# Designing a minibinder against a Lokiarchaeota GTP-binding protein

Our target was a GTP-binding protein from Candidatus Lokiarchaeota archaeon Loki_b31.

Target sequence: MNERKIYKIISLSSASDGLSSLYSKYCHKFDSISPFKSSFHIGIDYYSKDVPLLIESDVTLHFWKLSFQARFNFFLEKLVKDADAGLLMFDIMTKSSLYNIEMYIPIFRAHDPTLPIILLGNKVDLMVKRNIEQEYLERYLSRNNITLYYEISVKEDTNKNIEAIFSDLAYLVFNRTQ

Starting binder: MKLEFDKKNKFEKKFKSLAELEEYARKNNADSEEFRKKYLLIPAGFKDKDGEMYYILIVRKRR

Backbone model:
Amino acid sequence: MNERKIYKIISLSSASDGLSSLYSKYCHKFDSISPFKSSFHIGIDYYSKDVPLLIESDVTLHFWKLSFQARFNFFLEKLVKDADAGLLMFDIMTKSSLYNIEMYIPIFRAHDPTLPIILLGNKVDLMVKRNIEQEYLERYLSRNNITLYYEISVKEDTNKNIEAIFSDLAYLVFNRTQ
Amino acid sequence: MKLEFDKKNKFEKKFKSLAELEEYARKNNADSEEFRKKYLLIPAGFKDKDGEMYYILIVRKRR
């Protein structure tokens, strides 16, 4: 039987409850077992998801969900060490949510300039006018070398659609190591 | 074979999966180092009117 591969995904959201809702619905929350847990890990939640890719290849994604609060930026470069990807979420209805997370991209890439960054635009659940022009979004994706972009609704998307995103992420990080 | 670009440097074809999109890019030499030096390729997932996810390839000229 194959050995299970475990990948570390550092994640952050400028959208209020979106990333917590995503992980709570599709992943298993667990506690850190770090010996320095109290002060070092304040504002980090951990989630795990097992993704079967091939009959002999299984992947476990460990998501480190960081709080948006600025006081943890001091340790962020240490926290992203050995990360296999970054995942960022913003609110498609709020242009400032996209603008406010841009500064974290180079921090996520402090140890690996080619680190994959997945960007999720949440709240695409109605035929709502976008507050973010398509050209602005595409320039944002290009200047930040975003690896994958998705528009989702954690509330309204089918499980099939969301599970496909987790499978895409698992496949991306698995293929980087082969 | 060459990829077609719209006026916004987008690839017009819609794909049902990331794997299908990547296979198409590979077959059309869009995954080559020479092409990637000139163009940034960003797969993107959206929902159609029926709520089904589809993928497009966003292509932006570097510089």
């Amino acid at each position: 039987m194959n050995e299970r591969k475990i990948y570390k995904i550092i994640s952050l959201s400028s959208a209020s409850d979106g990333l917590s809702s995503l992980y709570s619905k599709y992943c298993h929350k667990f506690d850190s077992i770090s010996p320095f847990k109290s002060s070092f890990h304040i504002g980090i939640d951990y989630y795990s998801k097992d993704v079967p890719l091939l009959i002999e290849s299984d992947v476990t994604l460990h998501f480190w969900k960081l709080s948006f609060q600025a006081r943890f930026n001091f340790f962020l470069e240490k926290l992203v060490k050995d990360a296999d990807a970054g995942l960022l979420m913003f609110d498609i209805m709020t242009k400032s949510s996209l603008y406010n997370i841009e500064m974290y991209i180079p921090i996520f890439r402090a140890h690996d300039p080619t680190l994959p960054i997945i960007l999720l635009g949440n709240k695409v659940d109605l035929m709502v006018k976008r507050n973010i022009e398509q050209e602005y979004l595409e320039r944002y994706l290009s200047r930040n070398n975003i690896t994958l972009y998705y528009e989702i609704s954690v509330k309204e998307d089918t499980n099939k659609n969301i599970e496909a995103i987790f499978s895409d992420l698992a496949y991306l990080v698995f293929n980087r190591t082969q | 074979m060459k990829l077609e670009f719209d006026k916004k440097n987008k690839f017009e074809k819609k794909f049902k999966s990331l794997a299908e999109l990547e296979e198409y890019a590979r077959k059309n030499n869009a995954d080559s180092e020479e092409f990637r030096k000139k163009y940034l390729l960003i797969p993107a997932g959206f929902k159609d009117k029926d709520g089904e996810m589809y993928y497009i390839l966003i292509v932006r000229k570097r510089r």

Every structure and binding outcome here was computed, and none was tested by experiment.

## K47S and M53L

Consider the binder substitutions K47S and M53L. Relative to the starting design, predicted affinity fell. Binder K47 had formed a salt bridge with target D157, which serine replaced with a hydrogen bond. Binder M53 had nestled against target Y150, N161 and I165, whereas leucine reached only N161. Either loss could have mattered, and we kept the starting design.

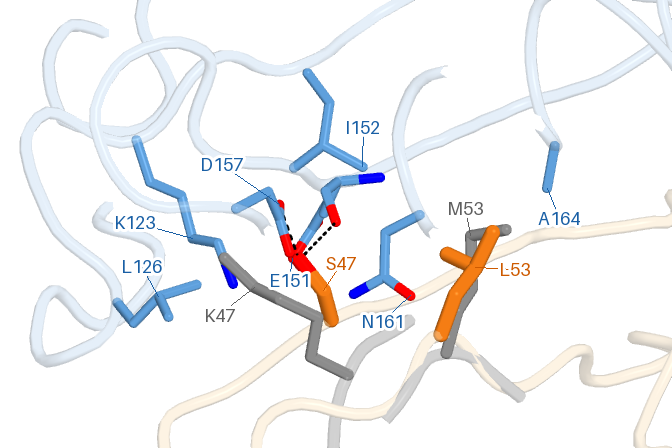
K47S and M53L beside target D157 and N161, with old side chains gray, new ones orange and target residues blue. In every panel, a dashed line is a polar contact in that particular model; only those that persist from model to model count as bonds in the text.

## L40Q and E52L

It would seem that L40Q and E52L left predicted affinity far lower. Binder L40 had rested against target S142 and N145, and binder E52 had paired with target K160. Leucine cannot supply that negative charge, but the model found no reliable placement for this design, so the cause stayed uncertain.

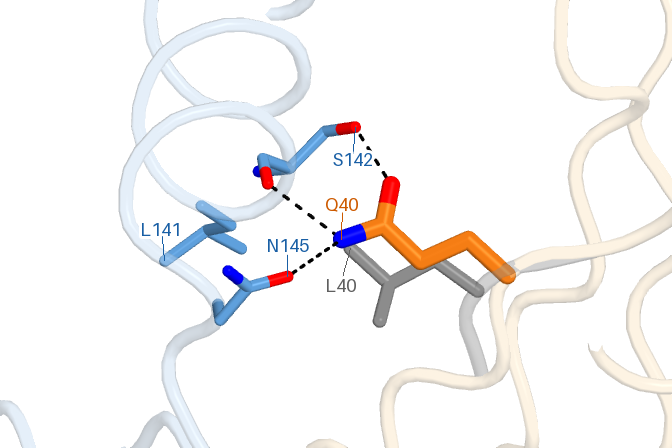
L40Q with target L141, S142 and N145.

## A44P and R60K

For A44P with R60K, the predicted verdict was a severely impaired binder, again with no trustworthy bound structure. Binder A44 had touched target Y149 from the second strand, and binder R60 had formed salt bridges with target E135 and E138. Lysine preserves the charge, while proline lacks a backbone NH and may have disrupted the strand.

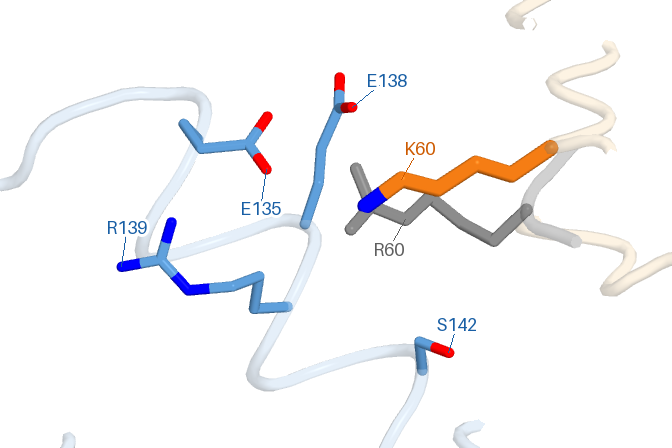
R60K, laid onto the earlier design's pose, with target E135, E138, R139 and S142.

## A44V and G45N

Here was the call for A44V and G45N: predicted binding was sharply down. The backbone of binder G45 had hydrogen-bonded to target Y149 and E151, pairing strand with strand. Two larger side chains may have crowded that seam, though the modeled complex was too uncertain to tell.

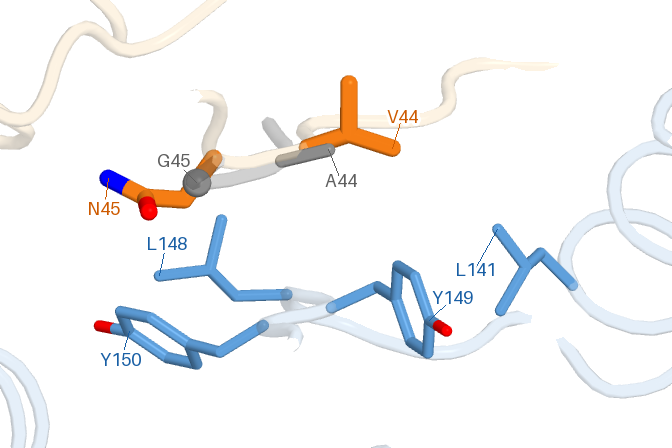
A44V and G45N with target L141, L148, Y149 and Y150.

## K10Y and K47N

Now take K10Y and K47N. Against the best design so far, still our starting sequence, predicted affinity was lower. Binder K10, in the first strand, had no stable partner, and tyrosine only grazed target E138. Binder N47 hydrogen-bonded to target K123 and D157 but gave up the salt bridge, perhaps with too little gained in return.

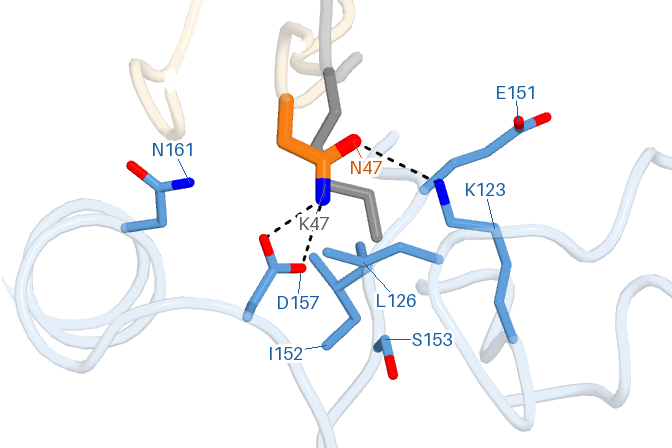
K47N with target K123, E151 and D157.

## L18I and R60N

L18I and R60N appeared to leave modeled affinity lower, and the binder shifted. In its first helix, L18 had leaned on target L148 and D168, while isoleucine met target Y150 instead. Binder N60, in the third strand, exchanged two salt bridges for hydrogen bonds to target S142 and N145. A neutral side chain may have suited those neighboring glutamates less well.

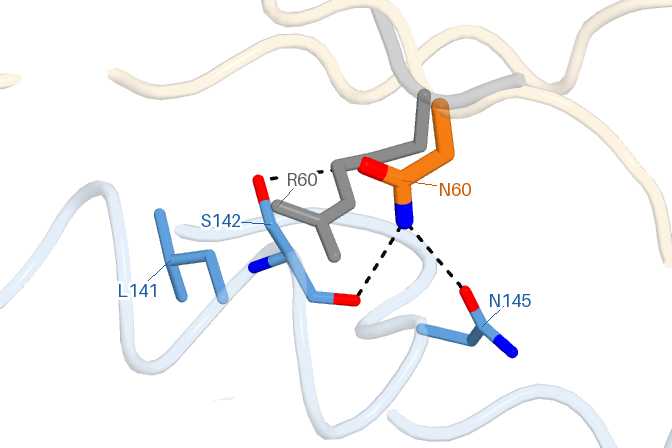
R60N with target L141, S142 and N145, the old binder laid onto the new pose.

## I42A and F46Y

The verdict on I42A with F46Y was an impaired binder, by prediction. The binder moved, and its A42 still touched target L141, as isoleucine had, along with E138. Binder F46 had lain against target Y149 and E151, but tyrosine merely brushed target Q134. A backbone bond from binder G45 to target E151 also disappeared, suggesting looser strand pairing.

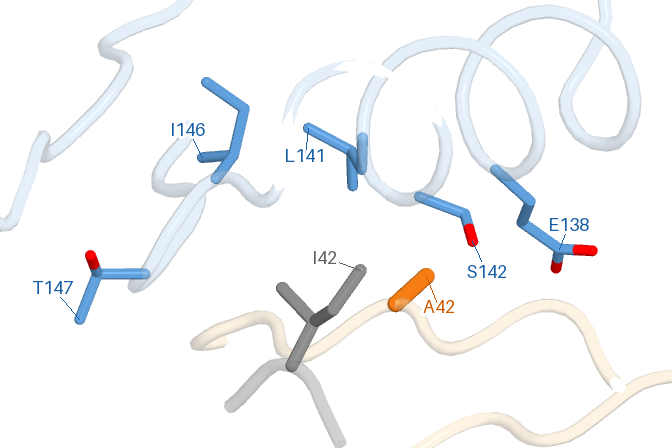
I42A with target E138, L141 and S142.

## P43V and M53L

For P43V and M53L, the call was that predicted binding went down. Binder V43 preserved proline's contact with target L148 and backbone bond to Y149. Binder L53 retained only target Y150, and binder R60 lost its salt bridge to target E135. These losses may have contributed, and the starting design remained our reference.

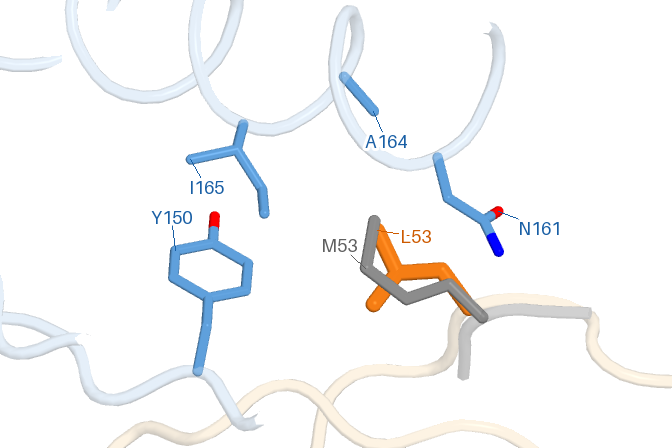
M53L with target Y150, N161, A164 and I165.

## P43K and G45A

Consider P43K and G45A. Relative to the starting design, predicted affinity rose. Binder K43 let go of target L148 but kept the backbone bond to Y149. Binder A45 also bonded to target Y149, though no longer to E151 in this model, and its new methyl group met Y150.

Farther away, binder L18 gained target Y171 and L172, and binder A19 reached Y171. The added nonpolar contact may have outweighed losses along the binder's third strand, although neither substitution could be credited alone. We carried both forward as the best design so far.

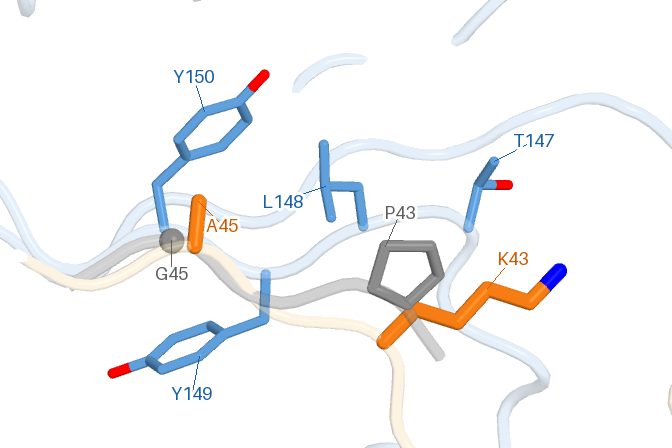
P43K and G45A with target T147, L148, Y149 and Y150.

## A45S and K47R

It would seem that A45S and K47R left predicted affinity far below that of the new reference. Locally, little explained it: binder S45 still touched target Y150 and bonded to the target strand, and binder R47 kept the salt bridge to target D157. The binder shifted, however, and its L18 lost target L148, Y171 and L172, which may have contributed.

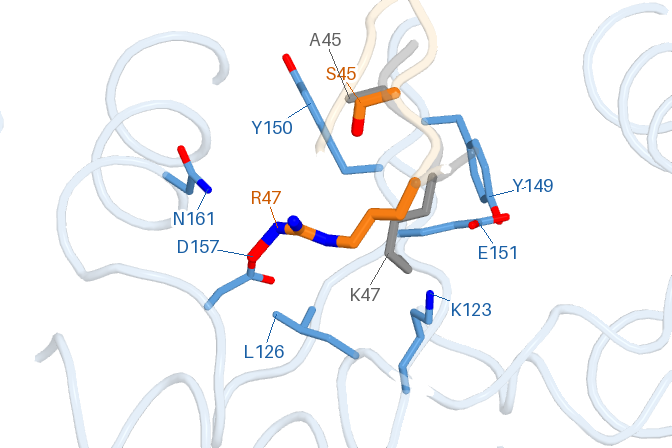
A45S and K47R with target Y149, Y150, E151 and D157, the old binder laid onto the new pose.

## L18A and L41R

For L18A with L41R, the predicted verdict was a roughly equivalent binder. Alanine gave up all of binder L18's contacts, with target L148, D168, Y171 and L172. Binder R41 lost a backbone bond to target S142 and only skimmed T147, and the binder repositioned. The contacts did not explain why this cost so little. Neither substitution was kept.

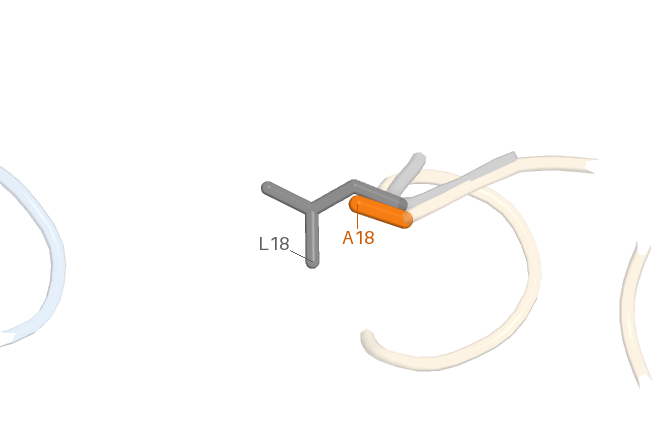
L18A, the old binder laid onto the new pose, with no target residue near enough to draw.

## R36E and K47E

Here was the call for R36E and K47E: predicted binding was down. In the binder's second helix, R36 had hydrogen-bonded to target N145, whereas glutamate found no lasting partner. Binder E47 put a negative charge beside target D157, plausibly turning attraction into repulsion. We discarded both.

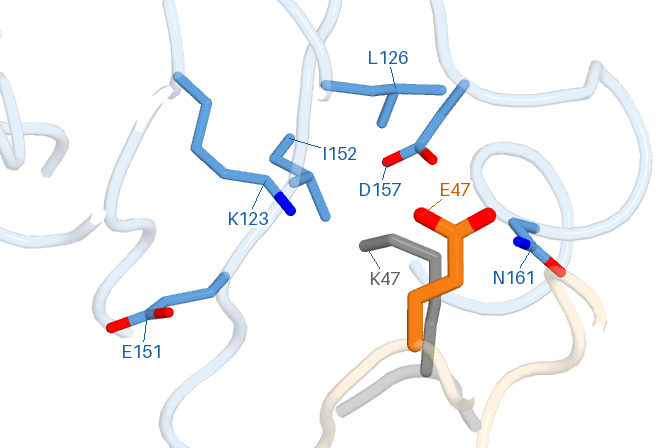
K47E with target K123, E151 and D157.

## K10R and I56V

Next, take K10R and I56V. Relative to the best design so far, predicted affinity rose. Binder R10 formed a salt bridge with target E138, where lysine had made no consistent contact. Arginine's longer reach and broad charged tip may have helped it engage that glutamate.

Binder position 56 had no stable target contact with either side chain, though an indirect effect remained possible. Binder I42 also gained target S142, and binder I58 regained target E138. Both substitutions joined P43K and G45A in the best design so far.

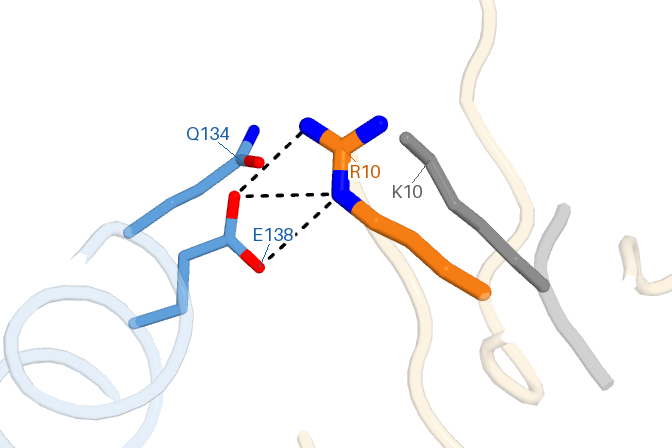
K10R with target Q134 and E138.

## K14R and S17T

K14R and S17T seemed to leave predicted affinity about where it was. These were conservative changes in the binder's first strand and the following loop, and neither position engaged the target steadily before or after. We kept neither.

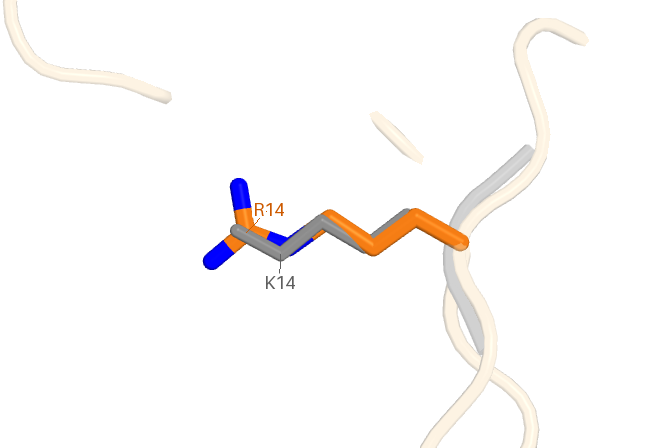
K14R, with no target residue near enough to draw.

## R36Q and A44M

The verdict on R36Q with A44M was an impaired binder, as modeled. Binder Q36 lost arginine's faint contact with target N145. Binder M44 reached beyond target Y149 to L137 and L141, but binder L18 and A19 lost target Y171. Extra bulk at the strand may have come at the expense of the fit elsewhere.

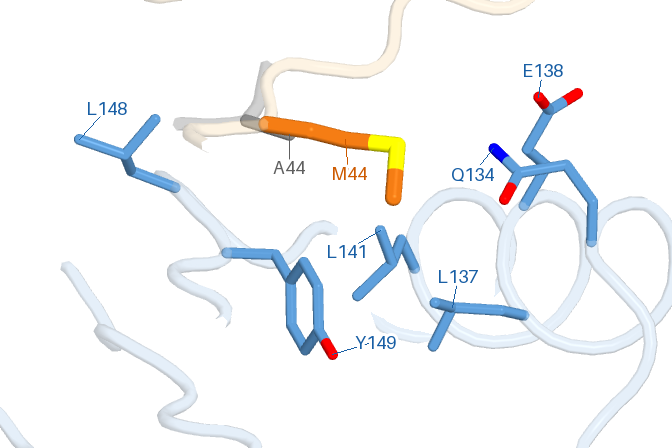
A44M with target L137, L141 and Y149.

## A19I and M53L

For A19I and M53L, the call was that predicted binding stayed flat. Binder I19 rested on target Y171 as alanine had, while binder L53 kept target N161 and lost Y150. So leucine here did not always accompany a decline, and we could not blame it alone for the earlier ones. Neither substitution was retained.

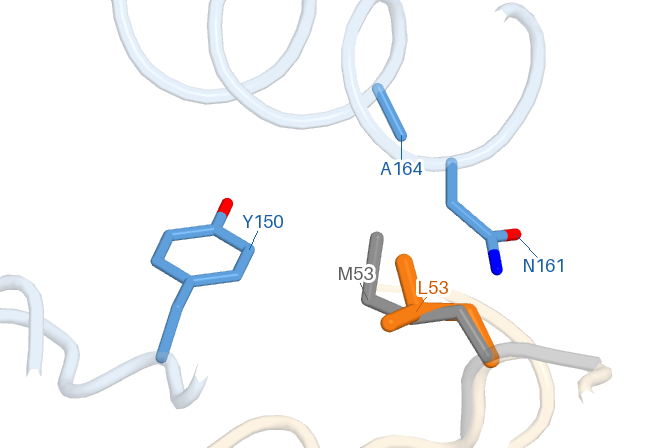
M53L with target Y150, N161 and A164.

## K47T and E52D

Consider K47T and E52D. Relative to the best design so far, predicted affinity was neither raised nor lowered appreciably. Binder T47 hydrogen-bonded to target D157 in place of the salt bridge. The shorter binder D52 lost target K160 and just grazed N161. Apparently neither salt bridge was indispensable here, but the design was not adopted.

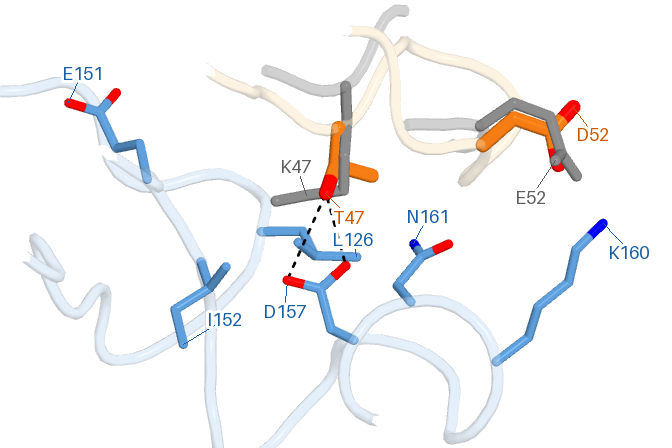
K47T and E52D with target D157, K160 and N161.

## A45V and K47R

It would seem that A45V and K47R left predicted affinity about where it was, so neither went forward. Binder V45 kept backbone bonds to target Y149 and E151 and touched L148 as well as Y150. Binder R47 held target D157 but approached the like-charged K123. This cast suspicion on serine in the earlier A45S and K47R design, although that design also lacked K10R and I56V.

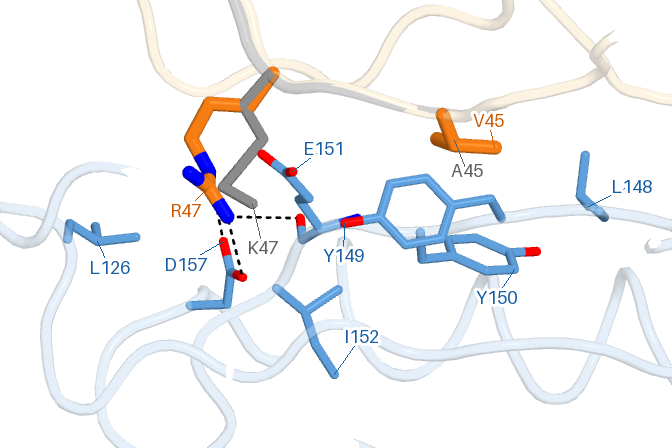
A45V and K47R with target L148, Y150, E151 and D157.

## What the predictions favor

The best design overall carried K10R, P43K, G45A and I56V. It had a confidently modeled interface and was predicted to bind better than the starting design.

Final binder: MKLEFDKKNRFEKKFKSLAELEEYARKNNADSEEFRKKYLLIKAAFKDKDGEMYYVLIVRKRR

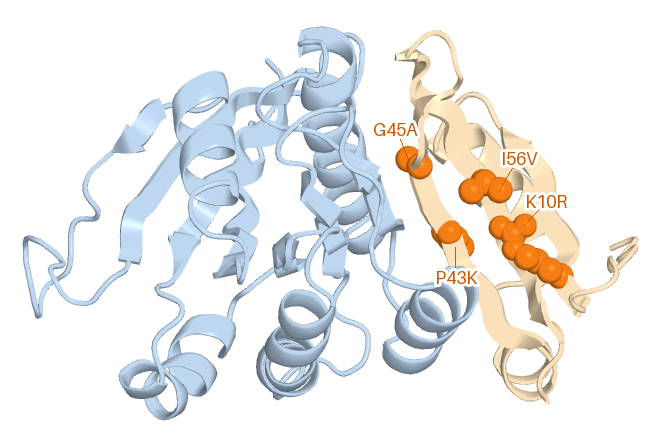
The final complex, with the target pale blue, the binder pale orange and side chains that differ from the start shown as orange spheres.

The predictions favored a binder strand paired with the target's own, through backbone bonds from binder positions 43 and 45 to target Y149 and E151. Lysine suited binder position 43, and 45 took a small nonpolar side chain against target Y150: alanine, with valine tolerated. Alanine at 44 was never bettered. Binder I42 and F46 supplied nonpolar surface on either side.

Around that strand, the models favored arginines at binder positions 10 and 60, facing the target's acidic E135 and E138 patch. At binder position 47, facing target D157, lysine served well and threonine or arginine could be tolerated. Binder M53 and Y55 covered target Y150, N161, L148 and D168. Binder L18 and A19 added contact around target Y171, although L18 appeared replaceable in one design.

The predictions argued against proline or bulk at binder position 44, polar side chains at 45, negative charge at 47 and giving up R60. Because substitutions always came in pairs, each of these preferences remained an inference.